# Mutants of a minibinder against YbjK

The starting design was a helical minibinder of 76 residues, modelled with its third and fourth helices against the DNA-binding transcriptional regulator YbjK from Actinomycetes. All structures and binding outcomes here were computed, and none was measured.

Target sequence: MSRTANELPHREHSMLRAVADGRVEMSSGREPDLFVDGACCCDQVTAHHLAHEELLEPSGSAAGGARVQAVLTESGKHLLGL

Starting design: MKKSTLKSLAKLALDLRRKGKLEAYQTILDILASHLSPATTKAIETHIEIGGTPDTPEHQVEQERRNLERIIDRDN

Here is the predicted structure of the unmutated complex.
Amino acid sequence: MSRTANELPHREHSMLRAVADGRVEMSSGREPDLFVDGACCCDQVTAHHLAHEELLEPSGSAAGGARVQAVLTESGKHLLGL
Amino acid sequence: MKKSTLKSLAKLALDLRRKGKLEAYQTILDILASHLSPATTKAIETHIEIGGTPDTPEHQVEQERRNLERIIDRDN
Repeated sequence: MSRTANELPHREHSMLRAVADGRVEMSSGREPDLFVDGACCCDQVTAHHLAHEELLEPSGSAAGGARVQAVLTESGKHLLGL
Repeated sequence: MKKSTLKSLAKLALDLRRKGKLEAYQTILDILASHLSPATTKAIETHIEIGGTPDTPEHQVEQERRNLERIIDRDN
């Protein structure tokens, strides 16, 4: 059962909207950190949960742990009504 | 307006939003928008939305205060 926008906490909605705007980078690894507008997100637990729910993903591969742009998955787009 | 003043206003907006003072928060955000680029204003808004709830732990609030300063320092 997928979540809807009404079930999405405001913080998560704001993070995903920033991803949709192309303003988010992510580190590589199993627990990727998010960097919003060039700044490390203050809530990495929430960031890891969004990645684990497959609502966002890296736009490509990165060597040596470099950051890459985050993009919404199809699930993430659907959740935001995009 | 000086960047130090803009930083103080942004941190005030964060505190107002954390306290649920949404009209005051919006007033301050409108003032910031008139002195900062649209990209900088959007970044401030997003970071306050992430850290601006009553439940946000103090260490996360302090991190977002520092983020707001960096964001404003980068404004052209």

In the binder's third helix, Thr46, His47 and Glu49 hydrogen-bonded to the target's Arg23, Val36 backbone and Ser14, respectively, while binder Ile50 rested against target Arg11 and Met15. The fourth helix followed a target loop running from Asp37 to Asp43. Binder Gln60 touched the end of that loop and also hydrogen-bonded to target Arg11, as did binder Thr56.

Each mutant was made from the best design so far, called the template, and compared with it.

## Q60R

The mutation was Q60R, and the binder's predicted hold on the target became looser. In the fourth helix, Gln60 had hydrogen-bonded to target Arg11 and lain against Cys42 and Asp43. Arginine formed a salt bridge with target Asp43 but gave up the bond to Arg11, as did the backbone of binder Ile50. A positive charge beside the target's arginine probably cost more than the salt bridge returned.

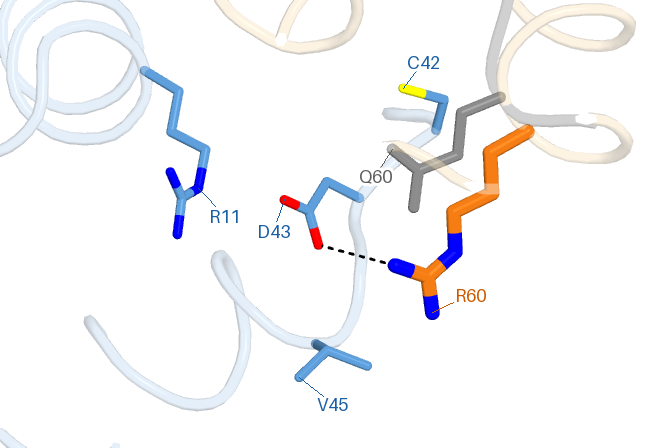
Q60R is shown with the old side chain in gray, the new one in orange, and target Arg11, Cys42, Asp43 and Val45 in blue. Each close-up shows one of several predicted models, with close polar atoms joined by dashes; the text follows the consensus of the predictions, so the two can differ.

## G51E

G51E was evaluated next and gave a looser predicted binder than the template. Gly51, in the binder's third helix, had only grazed target Arg11. Glutamate reached target Cys41, Cys42 and Asp43 and hydrogen-bonded to the backbone there, but binder Gln60 lost its bond to Arg11 and binder Ile50 lost its packing against it. The added side chain seemed to disturb a more valuable arrangement.

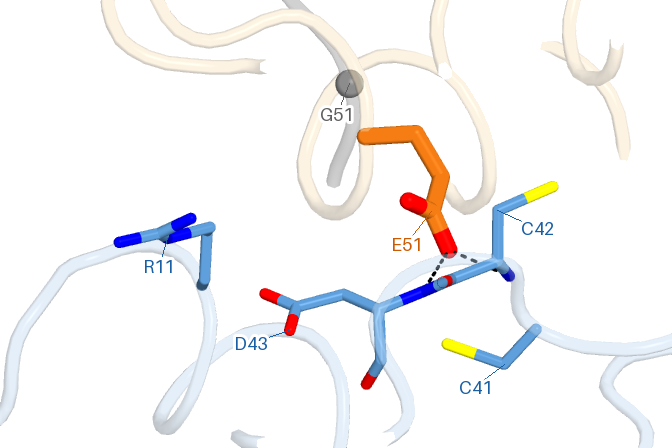
G51E is shown with target Arg11, Cys41, Cys42 and Asp43.

## T56W

As a result of T56W, predicted affinity decreased. Thr56, in the loop between the binder's third and fourth helices, had hydrogen-bonded to target Arg11. Tryptophan instead lay across target Arg11, Cys42 and Asp43, while binder Gln60 lost its bond to Arg11 and its contact with Cys42. The large ring may have competed for the space that glutamine needed.

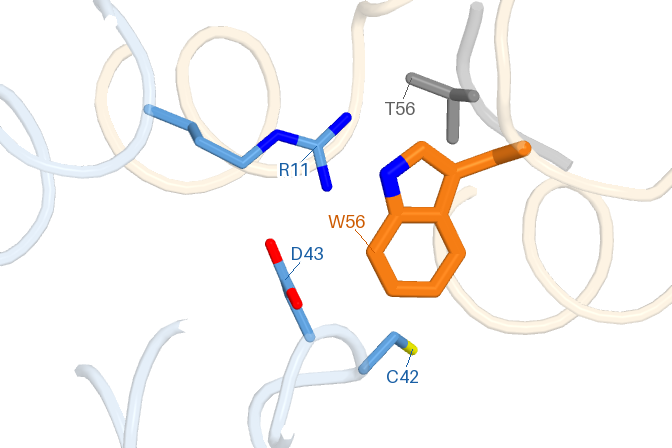
T56W is shown with target Arg11, Cys42 and Asp43.

## N67V

Once N67V was introduced, the modelled interaction persisted at about the same strength. Asn67, in the binder's fourth helix, had touched target Ala39 and hydrogen-bonded to the Cys40 backbone. Valine, whose side chain cannot hydrogen-bond, hardly reached either. New packing by binder Thr46 and His47 may have offset this and other losses, and the template kept its asparagine.

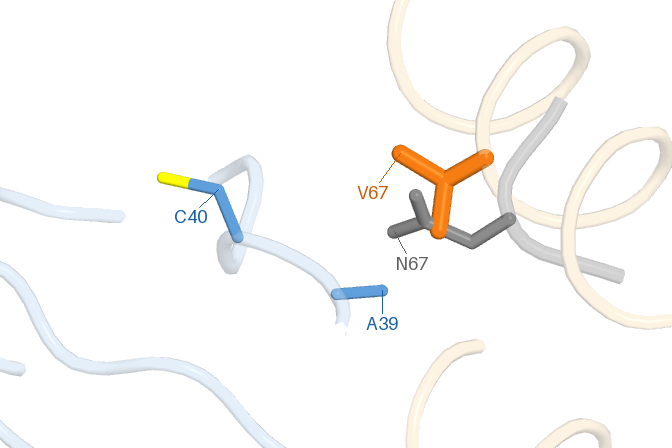
N67V is shown with target Ala39 and Cys40.

## T56S

The T56S mutant was predicted to bind the target more tightly than the template. Serine kept the loop's hydrogen bond to target Arg11, and binder Glu64 gained one to the backbone of target Cys42. Dropping threonine's methyl group while keeping its hydroxyl may have let the loop settle more comfortably. This mutant became the template.

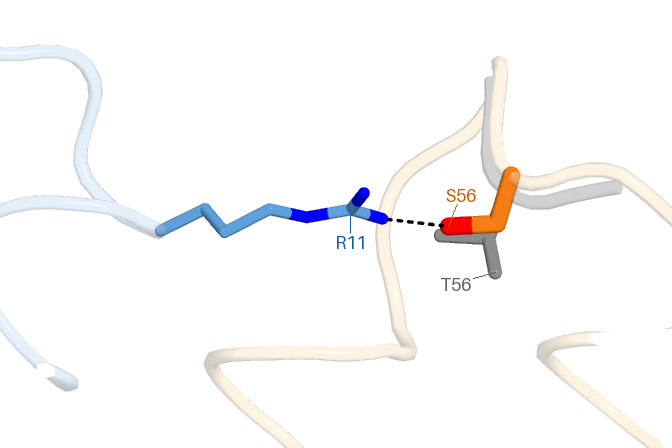
T56S is shown with target Arg11.

## Q60W

What Q60W did to predicted binding was reduce it. Tryptophan covered target Arg11, Cys42 and Asp43 and hydrogen-bonded to the Cys42 backbone, but glutamine's bond to Arg11 was gone. Binder Thr53 picked up a bond to that arginine, apparently without making up the difference. The result suggested that a well-placed polar group mattered more here than broad coverage.

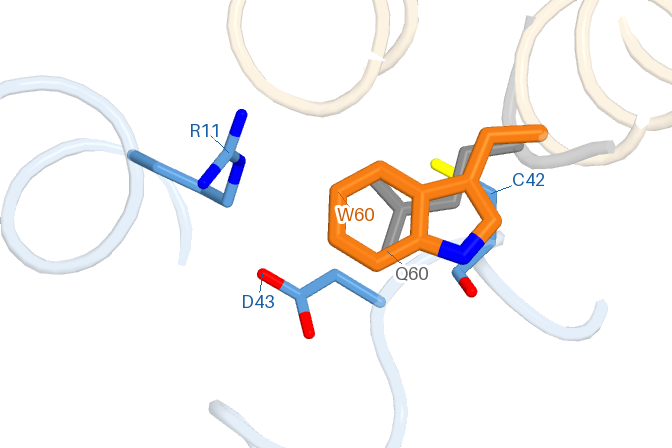
Q60W is shown with target Arg11, Cys42 and Asp43.

## R74W

The mutation was R74W, and the predicted hold was neither tighter nor looser. Near the end of the binder's fourth helix, a hydrogen bond to the backbone of target Asp37 gave way to ring packing against target Gly38. Binder Glu64 also lost its bond to target Cys42. Glycine leaves the backbone exposed to a flat ring, which may have made the exchange an even one. The template kept Arg74.

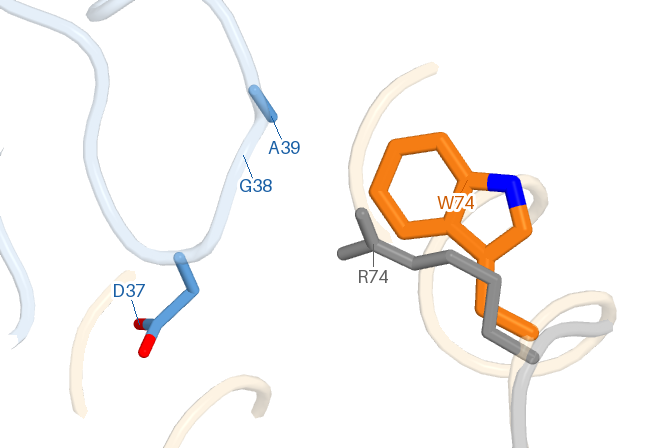
R74W is shown with target Asp37, Gly38 and Ala39.

## T53D

When T53D was evaluated, the result was a tighter predicted binder than the template. This binder loop position only brushed target Arg11 before and after, and binder Glu49 lost its hydrogen bond to target Ser14, so the direct contacts did not explain the gain. Longer-range attraction between aspartate and the arginine was one possibility. T53D was carried forward alongside T56S.

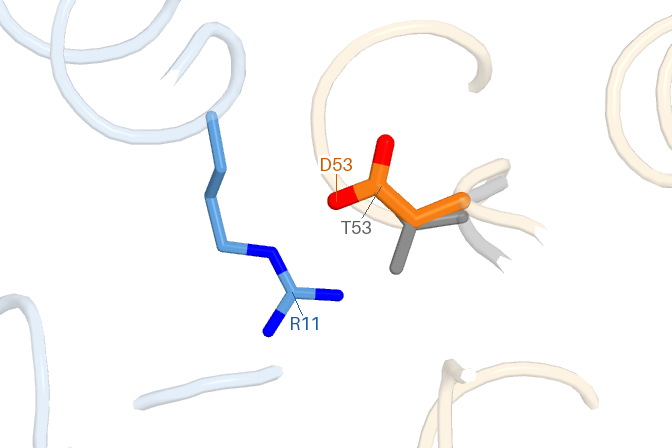
T53D is shown with target Arg11.

## R70E

As a result of R70E, computed affinity increased. Arg70, in the binder's fourth helix, had made no lasting contact with the target, and glutamate only skimmed target Gly38 and Ala39. Binder Ile50 also stopped resting against target Arg11. These contacts offered no clear cause, although a changed charge balance on the helix could have contributed. R70E joined the template.

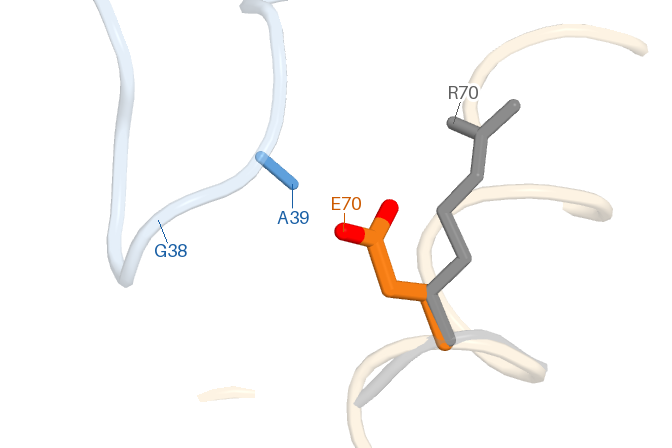
R70E is shown with target Gly38 and Ala39.

## E70W

With E70W introduced, the predicted strength of the interaction was essentially unaltered. Tryptophan settled against target Gly38 and Ala39, which glutamate had scarcely reached. Extra packing on this part of the target loop appeared to be worth little, and binder Glu70 stayed.

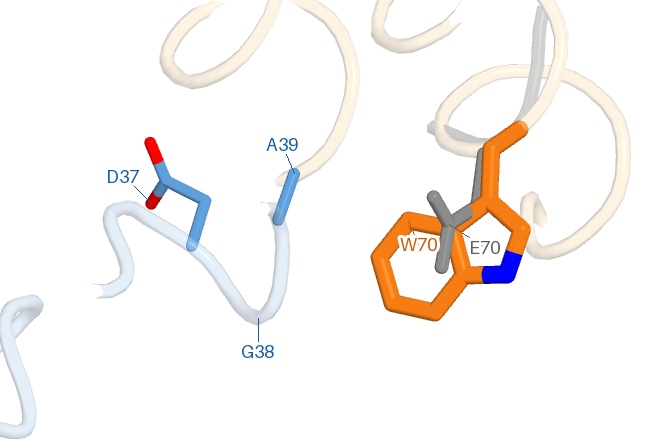
E70W is shown with target Asp37, Gly38 and Ala39.

## Q60V

The complex with the Q60V mutant was predicted to be far less tight than that with the template. Valine still touched target Cys42 but lost the hydrogen bond to Arg11 and the contact with Asp43. New packing by binder Thr46 and Ile50 did not rescue it. Valine was probably too short and nonpolar to link the target's helix and loop, and its branched shape also tends to suit helices poorly.

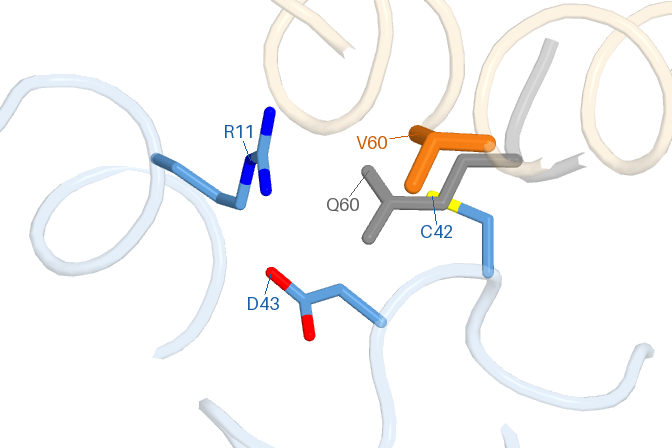
Q60V is shown with target Arg11, Cys42 and Asp43.

## E70I

Relative to the template, E70I did essentially nothing to predicted binding. Isoleucine lacked even glutamate's glancing contact with target Gly38 and Ala39. Since glutamate, tryptophan and isoleucine all fared alike, the earlier gain at binder position 70 probably came from removing arginine. The template retained Glu70.

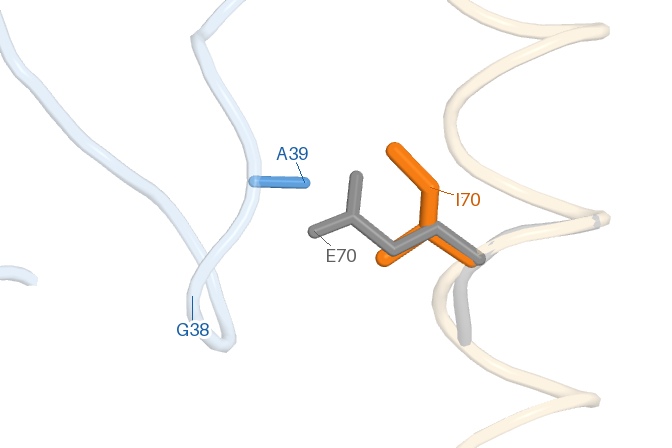
E70I is shown with target Gly38 and Ala39.

## S56D

The mutation was S56D, and the modelled hold on the target became far looser. Aspartate replaced serine's hydrogen bond to target Arg11 with a salt bridge, while binder Gln60 lost its own bond to that residue. The carboxylate may have drawn the arginine away from glutamine, or sat unfavorably near binder Asp53. Pairing opposite charges was not enough, and Ser56 stayed.

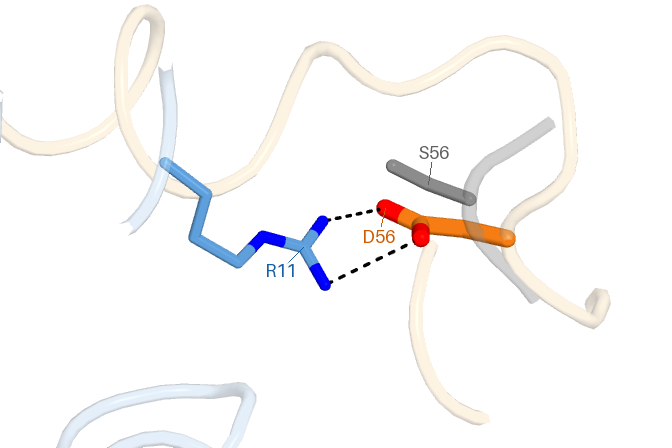
S56D is shown with target Arg11.

## Q60E

On evaluation, Q60E gave a binder predicted to be about as tight as the template. Glutamate, similar to glutamine in length and shape, stayed against target Cys42 and Asp43 and formed a salt bridge with Arg11. Its charge also lay close to that of target Asp43, and the repulsion may have cancelled any benefit. The template kept Gln60.

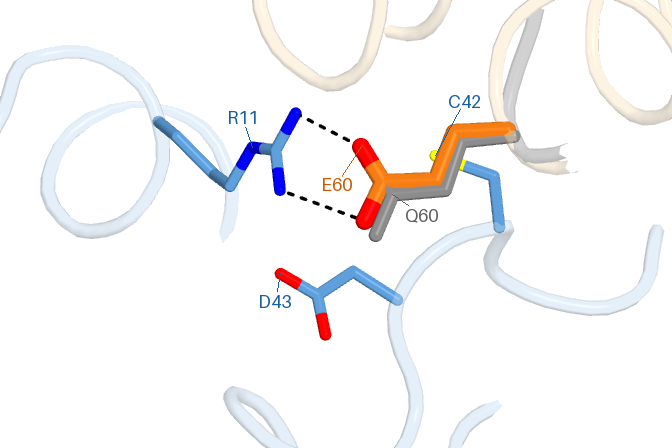
Q60E is shown with target Arg11, Cys42 and Asp43.

## E64T

As a result of E64T, predicted affinity rose. Glu64, in the binder's fourth helix, had leaned on target Cys42, which threonine hardly touched. Elsewhere, binder Asp53 gained a salt bridge with target Arg11, and binder Lys42 no longer sat near the like charge of target Arg23. These indirect shifts may have outweighed the loss of hydrogen bonds from binder Arg17 and Glu49 to target His10. E64T was carried forward.

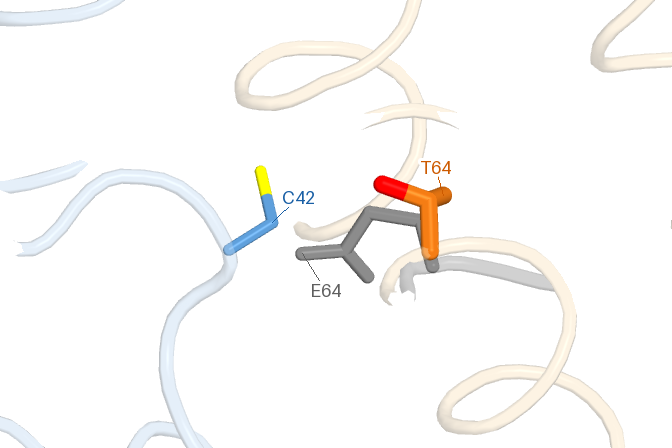
E64T is shown with target Cys42.

## A43S

Once A43S was introduced, the computed interaction remained about as strong. In the binder's third helix, serine kept alanine's contact with target Asp37 and added a hydrogen bond to it. Binder Arg17 regained its bond to target His10, but binder Lys42 again approached target Arg23. That repulsion, or the cost of stripping water from the hydroxyl, may have balanced the gains. Ala43 was retained.

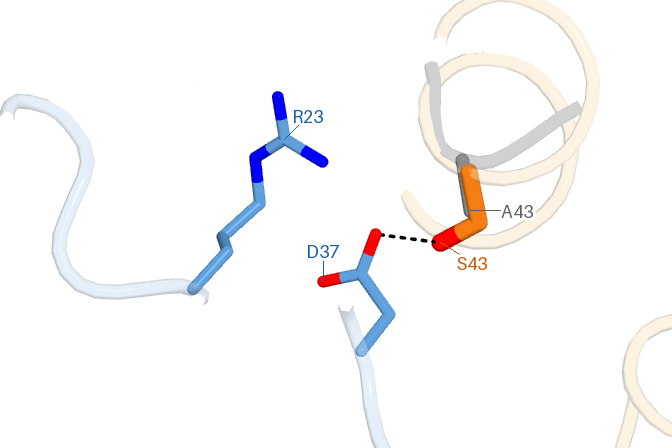
A43S is shown with target Arg23 and Asp37.

## T53D+T56S+E64T+R70E

The best design of the series carried T53D+T56S+E64T+R70E. It was predicted to bind far better than the starting design, and its interface was modelled with confidence.

Final design: MKKSTLKSLAKLALDLRRKGKLEAYQTILDILASHLSPATTKAIETHIEIGGDPDSPEHQVEQTRRNLEEIIDRDN

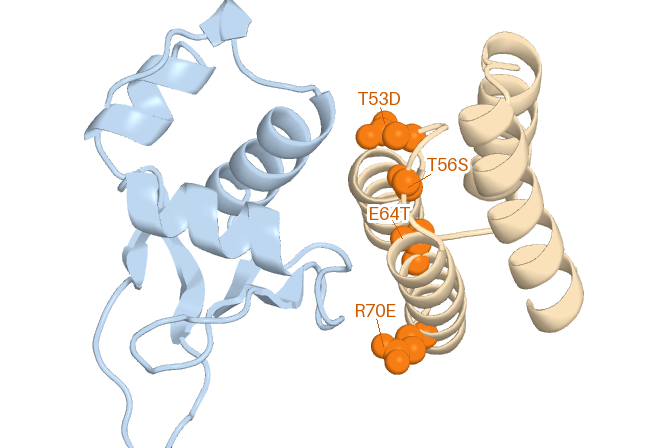
The whole final complex is shown with the target in pale blue, the binder in pale orange, and the side chains that differ from the start as orange spheres.

## What the predictions favored

The modelled interface centered on target Arg11, which was held by binder Asp53, Ser56, Gln60 and the Ile50 backbone. Binder Ala43, Thr46, His47 and Glu49 seated the third helix, while Gln63, Asn67 and Arg74 lined the target loop. Among these supporting positions, 43, 67 and 74 each tolerated the substitution tried, and the others were not varied.

At binder position 60, the predictions favored glutamine or glutamate, both able to bond to target Arg11 while lying against Cys42 and Asp43. They also favored a small hydroxyl side chain at binder position 56, aspartate over threonine at 53, threonine over glutamate at 64, and replacement of the arginine at 70.

They disfavored arginine, tryptophan or valine at binder position 60, tryptophan or aspartate at 56, and glutamate in place of Gly51. Every mutant predicted to bind less well had lost the polar link between binder position 60 and target Arg11, so the main thing to avoid appeared to be a new contact made at the expense of that link.